A glutamate on a helix of the target, a DUF7336 domain-containing protein from a Methylobacteriaceae bacterium, is the most distinctive residue of this site: the starting nanobody wraps its CDR2 backbone around it. All structures and outcomes described here are computed, and none has been measured in an experiment.

Target sequence: MTVVYALYHEYEKAPGVDETKLIGIYTTREKAEAALVRVRDKPGFRDFPEGFGIYERDLDQDNWTEGFARMIGDRVVES

Starting nanobody: EVQLVESGGGVVQPGGSLRLSCVASRISIKNLGMAWYRQTPGNQRDWLATIYVAGTTLYADSVKGRFTVSRDNAKNTVYLQMNSLRPEDTALYYCRDRLYGYWGQGTLVTVSS

Predicted starting complex, target first:
């Protein structure tokens, strides 16, 4: 199982509305953190430095294997 | 249950220093980013600093150059070294993990002349 590290930036652009950006995917945590350092002072990112996150991901592994259900009001709808 | 416990707060004069500790239990911090926040009455928690797994640190502009975040994974502890303290640094200080979002109970820092 091959593990990679995804660097994201997220901030709340309006109440309850988040904007999420994938900055890149890296083979090591050190490379992901180096990329963080490269962008932290760029426009937008410098205004929300608390928004950087690094998350481990497995390559070649499916997600959503059972599909998804829609929410209509407070009800879950399966199709 | 997972706990983050902050300590090291107290009363100091302006220009003074304090070192805060955040000890985690029932969760290992070695693969977690960790962050410090502070809160004054009636306000939201303000982000101060983050330390990432490989050692990268980020700071809010209001504390850059005065505060230093560090970690000791063997002790399951994160530190905040606070130097050149000002009255506006008076607040309740919290640590938080960057994956699961647990909070500590906070430690009070008062900076007064």
């Amino acid at each position: 199982m091959t593990v990679v590290y995804a660097l994201y930036h997220e901030y709340e652009k309006a109440p309850g509305v988040d904007e999420t950006k994938l900055i890149g995917i890296y083979t090591t945590r050190e490379k992901a953190e180096a990329a963080l350092v490269r962008v932290r002072d760029k426009p937008g990112f410098r205004d929300f430095p608390e928004g950087f996150g690094i998350y481990e991901r497995d390559l070649d592994q499916d997600n959503w294997t059972e599909g998804f259900a829609r929410m209509i009001g407070d009800r879950v709808v399966e199709s | 249950e997972v706990q983050l416990v902050e300590s090291g707060g107290g009363v100091v004069q302006p220009g003074g220093s304090l070192r805060l500790s955040c000890v985690a239990s029932r969760i290992s911090i070695k693969n977690l980013g960790m962050a410090w926040y502070r809160q004054t009455p009636g306000n939201q928690r303000d982000w101060l600093a983050t330390i990432y797994v490989a050692g990268t640190t980020l700071y809010a502009d209001s504390v850059k150059g005065r505060f230093t975040v560090s970690r000791d994974n063997a002790k399951n502890t994160v530190y905040l070294q606070m130097n050149s303290l000002r009255p506006e640094d008076t607040a309740l200080y919290y640590c938080r993990d960057r994956l699961y979002g647990y909070w500590g109970q906070g430690t009070l820092v008062t900076v007064s002349s």

Numbering runs sequentially along each chain, without an antibody scheme. The glutamate is target Glu33, which shares its helical surface with Arg29, Glu30, Leu36, Val37 and Arg40. Target Pro49, Glu50 and the strand from Phe52 to Tyr55 complete the site. Each trial makes a substitution in the incumbent, the best design so far, and is compared with it.

## Trial 1: Val53Ile

Binder Val53, in CDR2, rests against target Arg29 and hydrogen-bonds through its backbone to Glu33. With isoleucine, computed binding goes down sharply. No reliable complex emerges, suggesting little room for even one extra carbon.

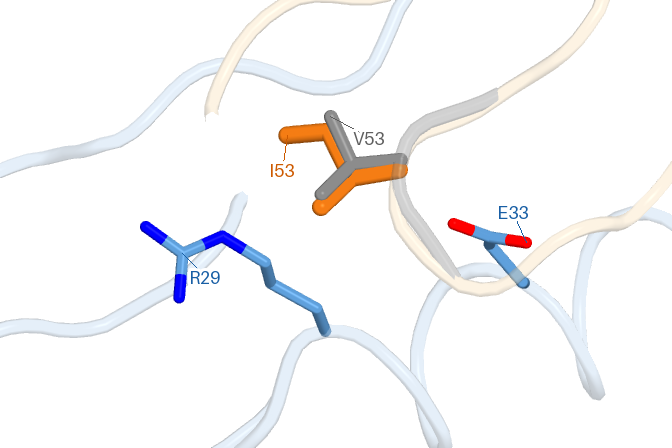
Val53Ile near target Arg29 and Glu33, with the old side chain gray, the new one orange and target residues blue. In every panel, a dashed line is a polar contact in that particular model; a bond that most other predictions lack is treated as absent in the text.

## Trial 2: Ala54Phe

Phenylalanine replaces binder Ala54, which touches target Glu30 and Glu33 and makes a backbone hydrogen bond to the latter. Computed binding goes down steeply, and the nanobody's placement becomes uncertain. The ring is probably too bulky so close to the helix.

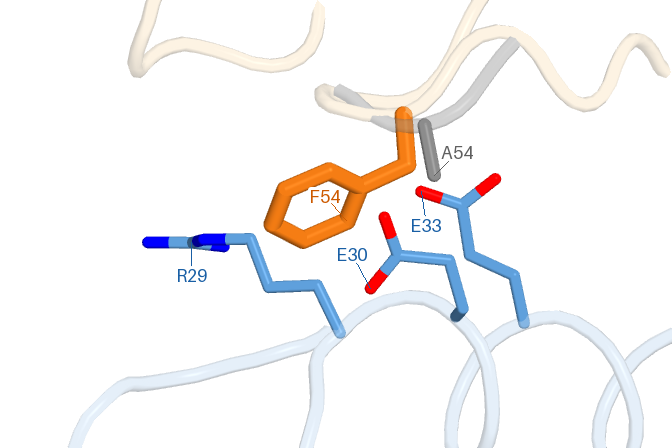
Ala54Phe, laid onto the incumbent's pose, with target Arg29, Glu30 and Glu33.

## Trial 3: Thr56Val

Binder Thr56 lies against target Glu33, hydrogen-bonding to it through both backbone and side chain. Valine exchanges the hydroxyl for a methyl. Computed binding goes up, and this variant becomes the incumbent.

Val56 keeps the backbone bond and the packing against Glu33 while also reaching target Val37. The added nonpolar contact apparently outweighs the lost hydrogen bond, perhaps because the glutamate still has backbone partners.

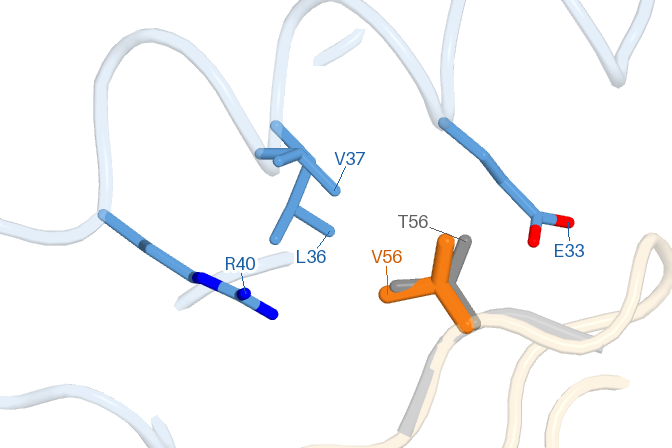
Thr56Val with target Glu33, Leu36, Val37 and Arg40.

## Trial 4: Ala54Lys

Lysine puts a positive charge at binder position 54, where alanine touches target Glu30 and Glu33. The result is a large drop in computed binding, with no dependable docked arrangement. As with phenylalanine, size is the likely obstacle, and complementary charge does not make up for it.

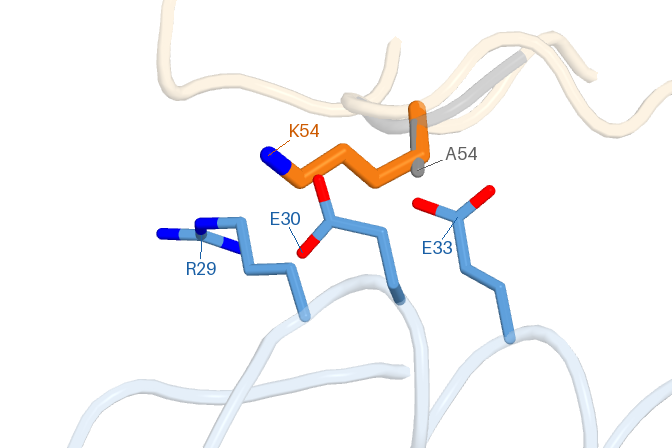
Ala54Lys, overlaid on the incumbent's pose, with target Arg29, Glu30 and Glu33.

## Trial 5: Gly55Asp

Binder Gly55, here changed to aspartate, contributes a backbone hydrogen bond to target Glu33. Computed binding goes down sharply, and the complex cannot be placed with confidence. A side chain may strain a turn suited to glycine, and this one also brings negative charge near the glutamate.

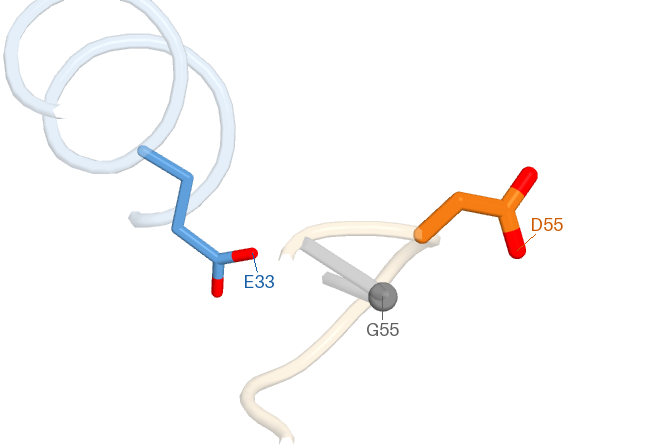
Gly55Asp, laid onto the incumbent's pose, with target Glu33.

## Trial 6: Gly33Ala

Alanine adds a methyl at binder Gly33, a CDR1 residue without persistent target contact. Computed binding goes up, and the substitution joins Val56 in the incumbent.

Ala33 makes no lasting contact either, but binder framework residue Tyr37 now touches target Glu50 and hydrogen-bonds to it. The benefit seems indirect, possibly because alanine steadies the nanobody's backbone.

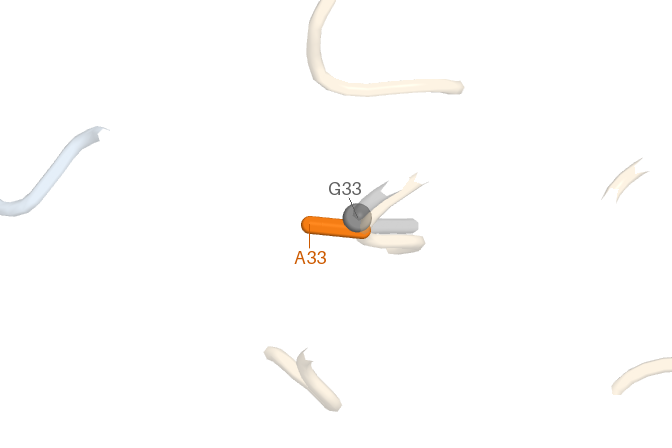
Gly33Ala, with no target residue close enough to draw.

## Trial 7: Lys30Ile

Binder Lys30, also in CDR1 and without a regular target partner, becomes isoleucine. Computed binding is essentially unchanged, so lysine stays. Isoleucine likewise finds no partner, which plausibly explains why the change in chemistry matters so little.

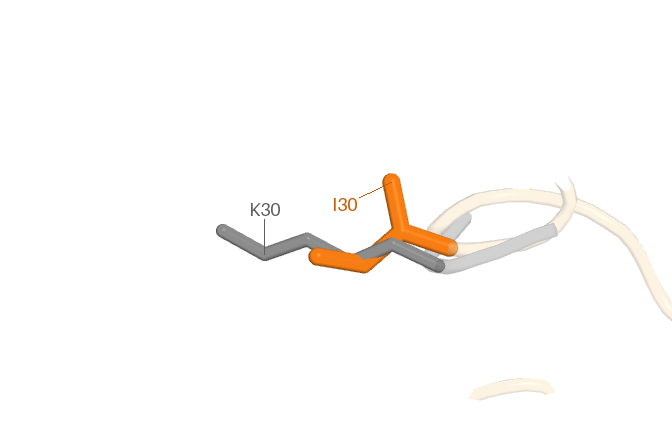
Lys30Ile, with no target residue near enough to show.

## Trial 8: Val56Arg

Arginine replaces binder Val56, which touches target Glu33 and Val37 and bonds to Glu33 through its backbone. Computed binding goes down heavily, leaving no trustworthy model of the complex. Arginine could in principle pair with the glutamate, but it is probably too long for a spot that accommodates threonine and valine, and target Arg40 may repel it.

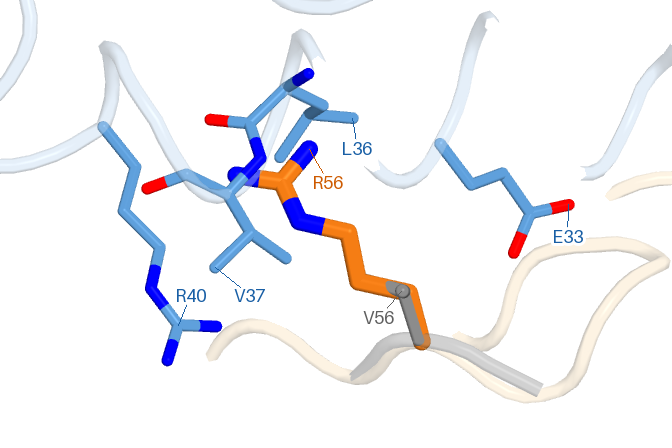
Val56Arg, overlaid on the incumbent's pose, with target Glu33, Leu36, Val37 and Arg40.

## Trial 9: Val53His

Histidine takes the place of binder Val53, against target Arg29 and backbone-bonded to Glu33. Computed binding goes down by a wide margin.

His53 preserves both interactions and adds a hydrogen bond to target Glu30, while binder Tyr52 reaches target Ile54. However, binder Ala54 loses its packing against both glutamates, and Gly55 loses its backbone bond to Glu33. The larger residue seems to displace the loop, costing more than the new contacts return.

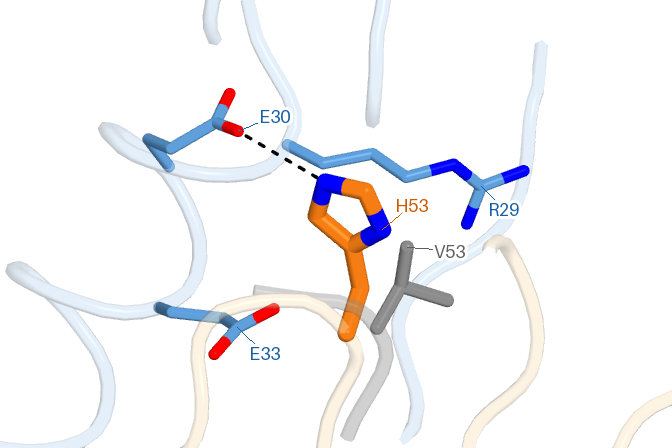
Val53His with target Arg29, Glu30 and Glu33.

## Trial 10: Tyr52Phe

Binder Tyr52 sits against target Glu33, Leu36 and Phe52, and hydrogen-bonds to the backbone of that phenylalanine. When its hydroxyl is removed, computed binding goes up, giving a new incumbent that also carries Ala33 and Val56.

The ring loses the hydrogen bond but keeps its neighbours and adds target Ile54. This largely hydrophobic patch between helix and strand likely suits a nonpolar ring, since burying a hydroxyl carries a cost that a hydrogen bond may not repay.

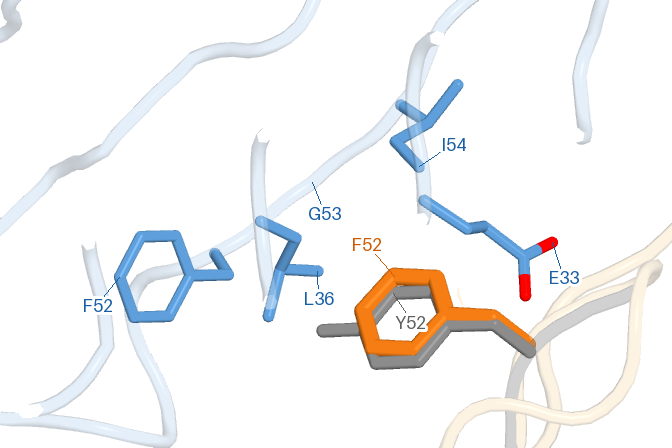
Tyr52Phe with target Glu33, Leu36, Phe52, Gly53 and Ile54.

## Trial 11: Val56Arg

Arginine is tried at binder position 56 with the nanobody's Phe52 now in place, replacing the valine that contacts target Glu33 and Val37. Computed binding again goes down sharply, and no credible complex forms. The change at position 52 evidently does not help a long, charged residue fit here.

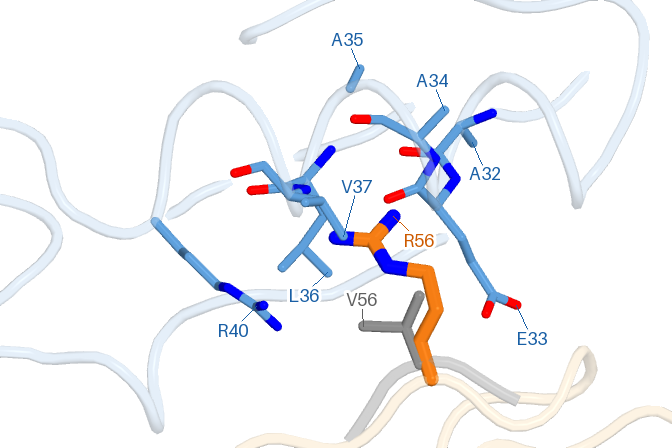
Val56Arg, laid onto the incumbent's pose, with target Glu33, Leu36, Val37, Arg40 and neighbouring alanines.

## Trial 12: Arg98Leu

Binder Arg98, in CDR3, hydrogen-bonds to the backbone of target Glu50. With leucine, computed binding holds about level, and the incumbent stands.

Leu98 has no sustained target contact. Binder Tyr37 also loses its bond to Glu50, and binder Leu99 its contact with target Tyr55. These peripheral interactions appear to contribute little.

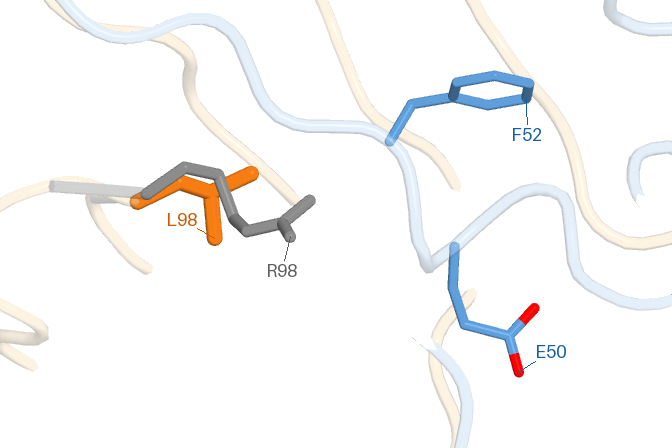
Arg98Leu with target Glu50 and Phe52.

## Trial 13: Arg98Gln

Glutamine offers a shorter, neutral alternative to binder Arg98 and its bond to the target Glu50 backbone. Computed binding hardly moves, and arginine is retained.

Gln98 does not settle on the target, and the hydrogen bonds from binder Tyr37 to target Glu50 and from the binder Asn31 backbone to target Arg29 disappear. Positive charge thus seems unnecessary at position 98.

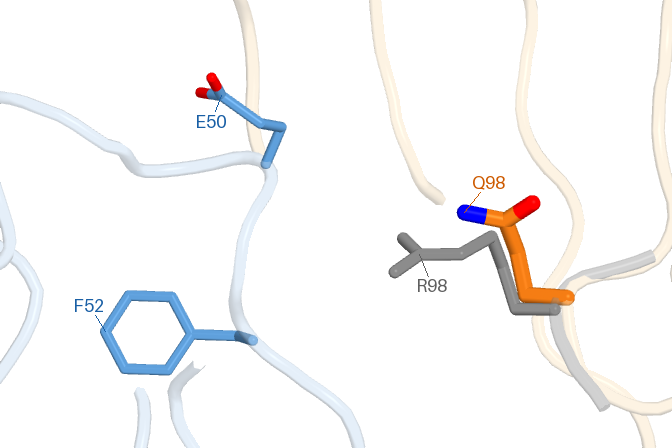
Arg98Gln with target Glu50 and Phe52.

## Trial 14: Val53Gln

Binder Val53, with its target Arg29 contact and backbone bond to Glu33, becomes glutamine. Computed binding goes down, though less than with isoleucine or histidine.

Gln53 keeps both interactions, but the binder loses the Asn31 backbone bond to target Arg29 and the Leu99 contact with target Tyr55. Each was also lost without penalty in a position 98 variant, so neither clearly explains the decline. Every replacement tried here exceeds valine in size, and glutamine's flexibility may soften the crowding.

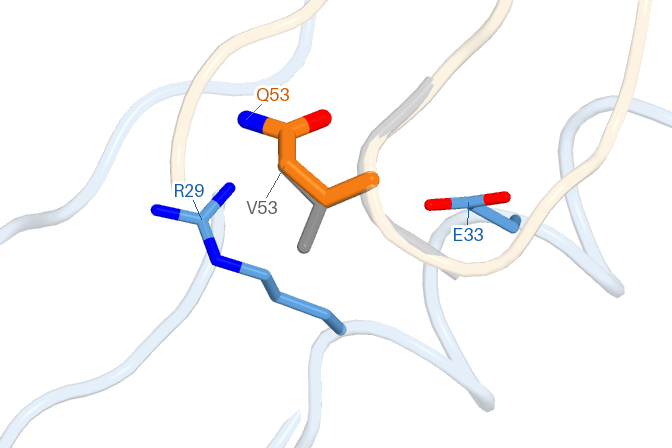
Val53Gln with target Arg29 and Glu33.

## Trial 15: Leu99Ile

Binder Leu99, in CDR3, leans on target Tyr55. Its isomer isoleucine leaves computed binding much as it was, so leucine remains. The tyrosine contact persists, suggesting that either aliphatic shape serves.

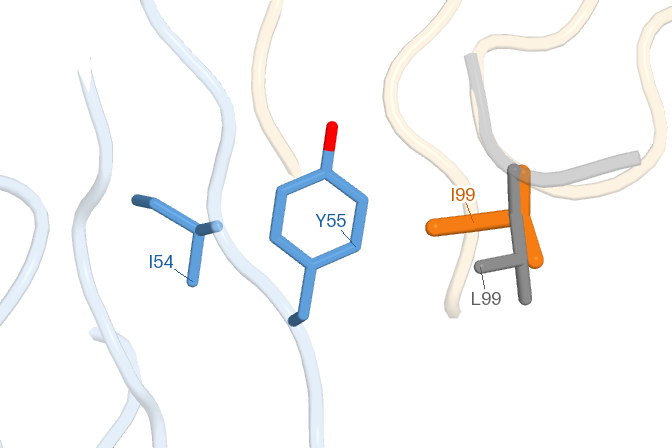
Leu99Ile with target Ile54 and Tyr55.

## Trial 16: Gly55Thr

Threonine adds a branched, neutral side chain at binder Gly55, whose backbone bonds to target Glu33. Computed binding goes down.

That bond survives, but the surrounding contacts shift. Binder Ala54 no longer packs against Glu33, Val56 trades target Val37 for Leu36, and binder Thr57 loses its backbone bond to target Arg40. Together with the aspartate result, this suggests that the turn depends on glycine's conformational freedom, with negative charge an additional burden.

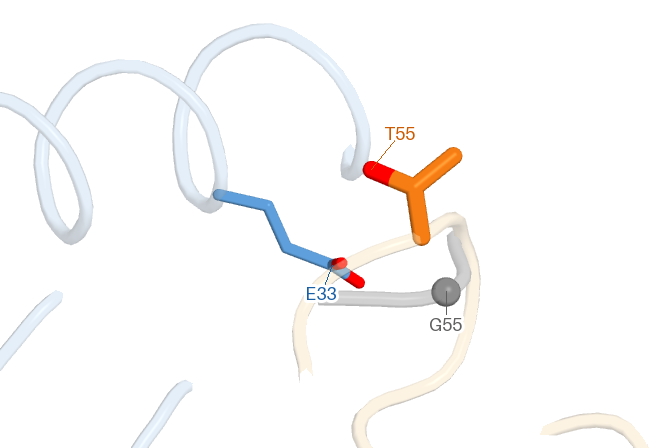
Gly55Thr with target Glu33.

## Trial 17: Arg98Gly

Glycine removes the side chain of binder Arg98, which bonds to the target Glu50 backbone. Computed binding goes down, and the incumbent is kept.

Gly98 only grazes target Tyr55, and binder Tyr37 loses its bond to Glu50. Leucine and glutamine gave up the same Glu50 bonds without penalty, so the contacts do not explain the drop. Glycine may leave CDR3 too flexible.

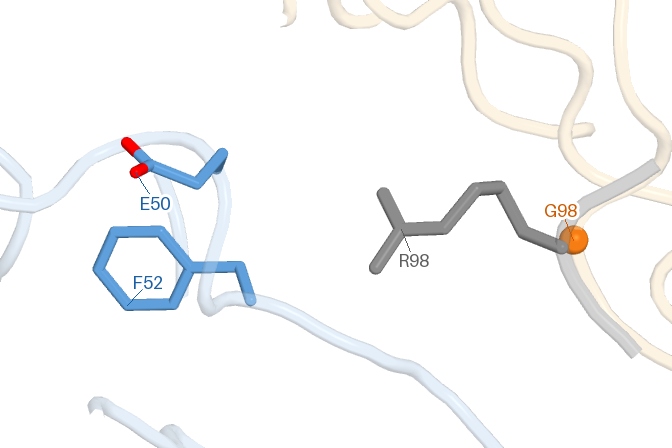
Arg98Gly with target Glu50 and Phe52.

## The resulting design and what the target favors

The best design overall comes from trial 10 and carries Gly33Ala, Tyr52Phe and Thr56Val. Its computed binding is far above that of the starting nanobody, and its interface is predicted with confidence.

Final nanobody: EVQLVESGGGVVQPGGSLRLSCVASRISIKNLAMAWYRQTPGNQRDWLATIFVAGVTLYADSVKGRFTVSRDNAKNTVYLQMNSLRPEDTALYYCRDRLYGYWGQGTLVTVSS

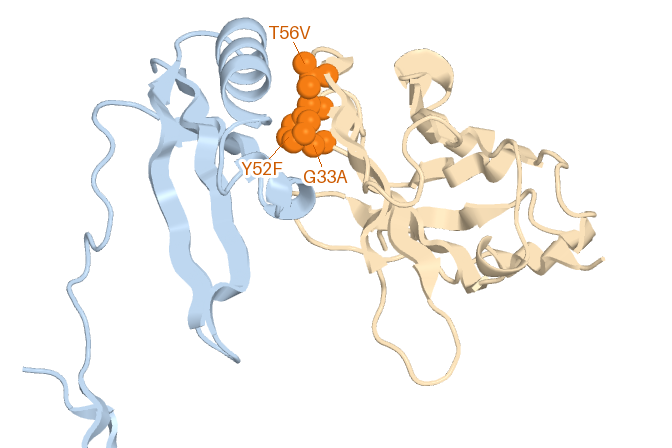
The final complex, with the target pale blue, the binder pale orange and side chains that differ from the start as orange spheres.

The predictions favor a compact CDR2 whose backbone, from binder positions 53 to 56, hydrogen-bonds to target Glu33. Among the residues tried, this means valine at 53, alanine at 54, glycine at 55 and valine at 56, the last reaching target Val37. Binder position 52 is best served by a nonpolar aromatic ring against target Leu36, Phe52 and Ile54. Binder Trp47 and Leu58 extend the packed surface but are untested.

Outside CDR2, alanine is preferred to glycine at binder position 33. Position 98 accepts arginine, leucine or glutamine, position 99 takes leucine or isoleucine against target Tyr55, and position 30 tolerates lysine or isoleucine. The predictions argue against glycine at 98 and, above all, against added bulk at binder positions 53 to 56, even when it offers a complementary charge or a new hydrogen bond.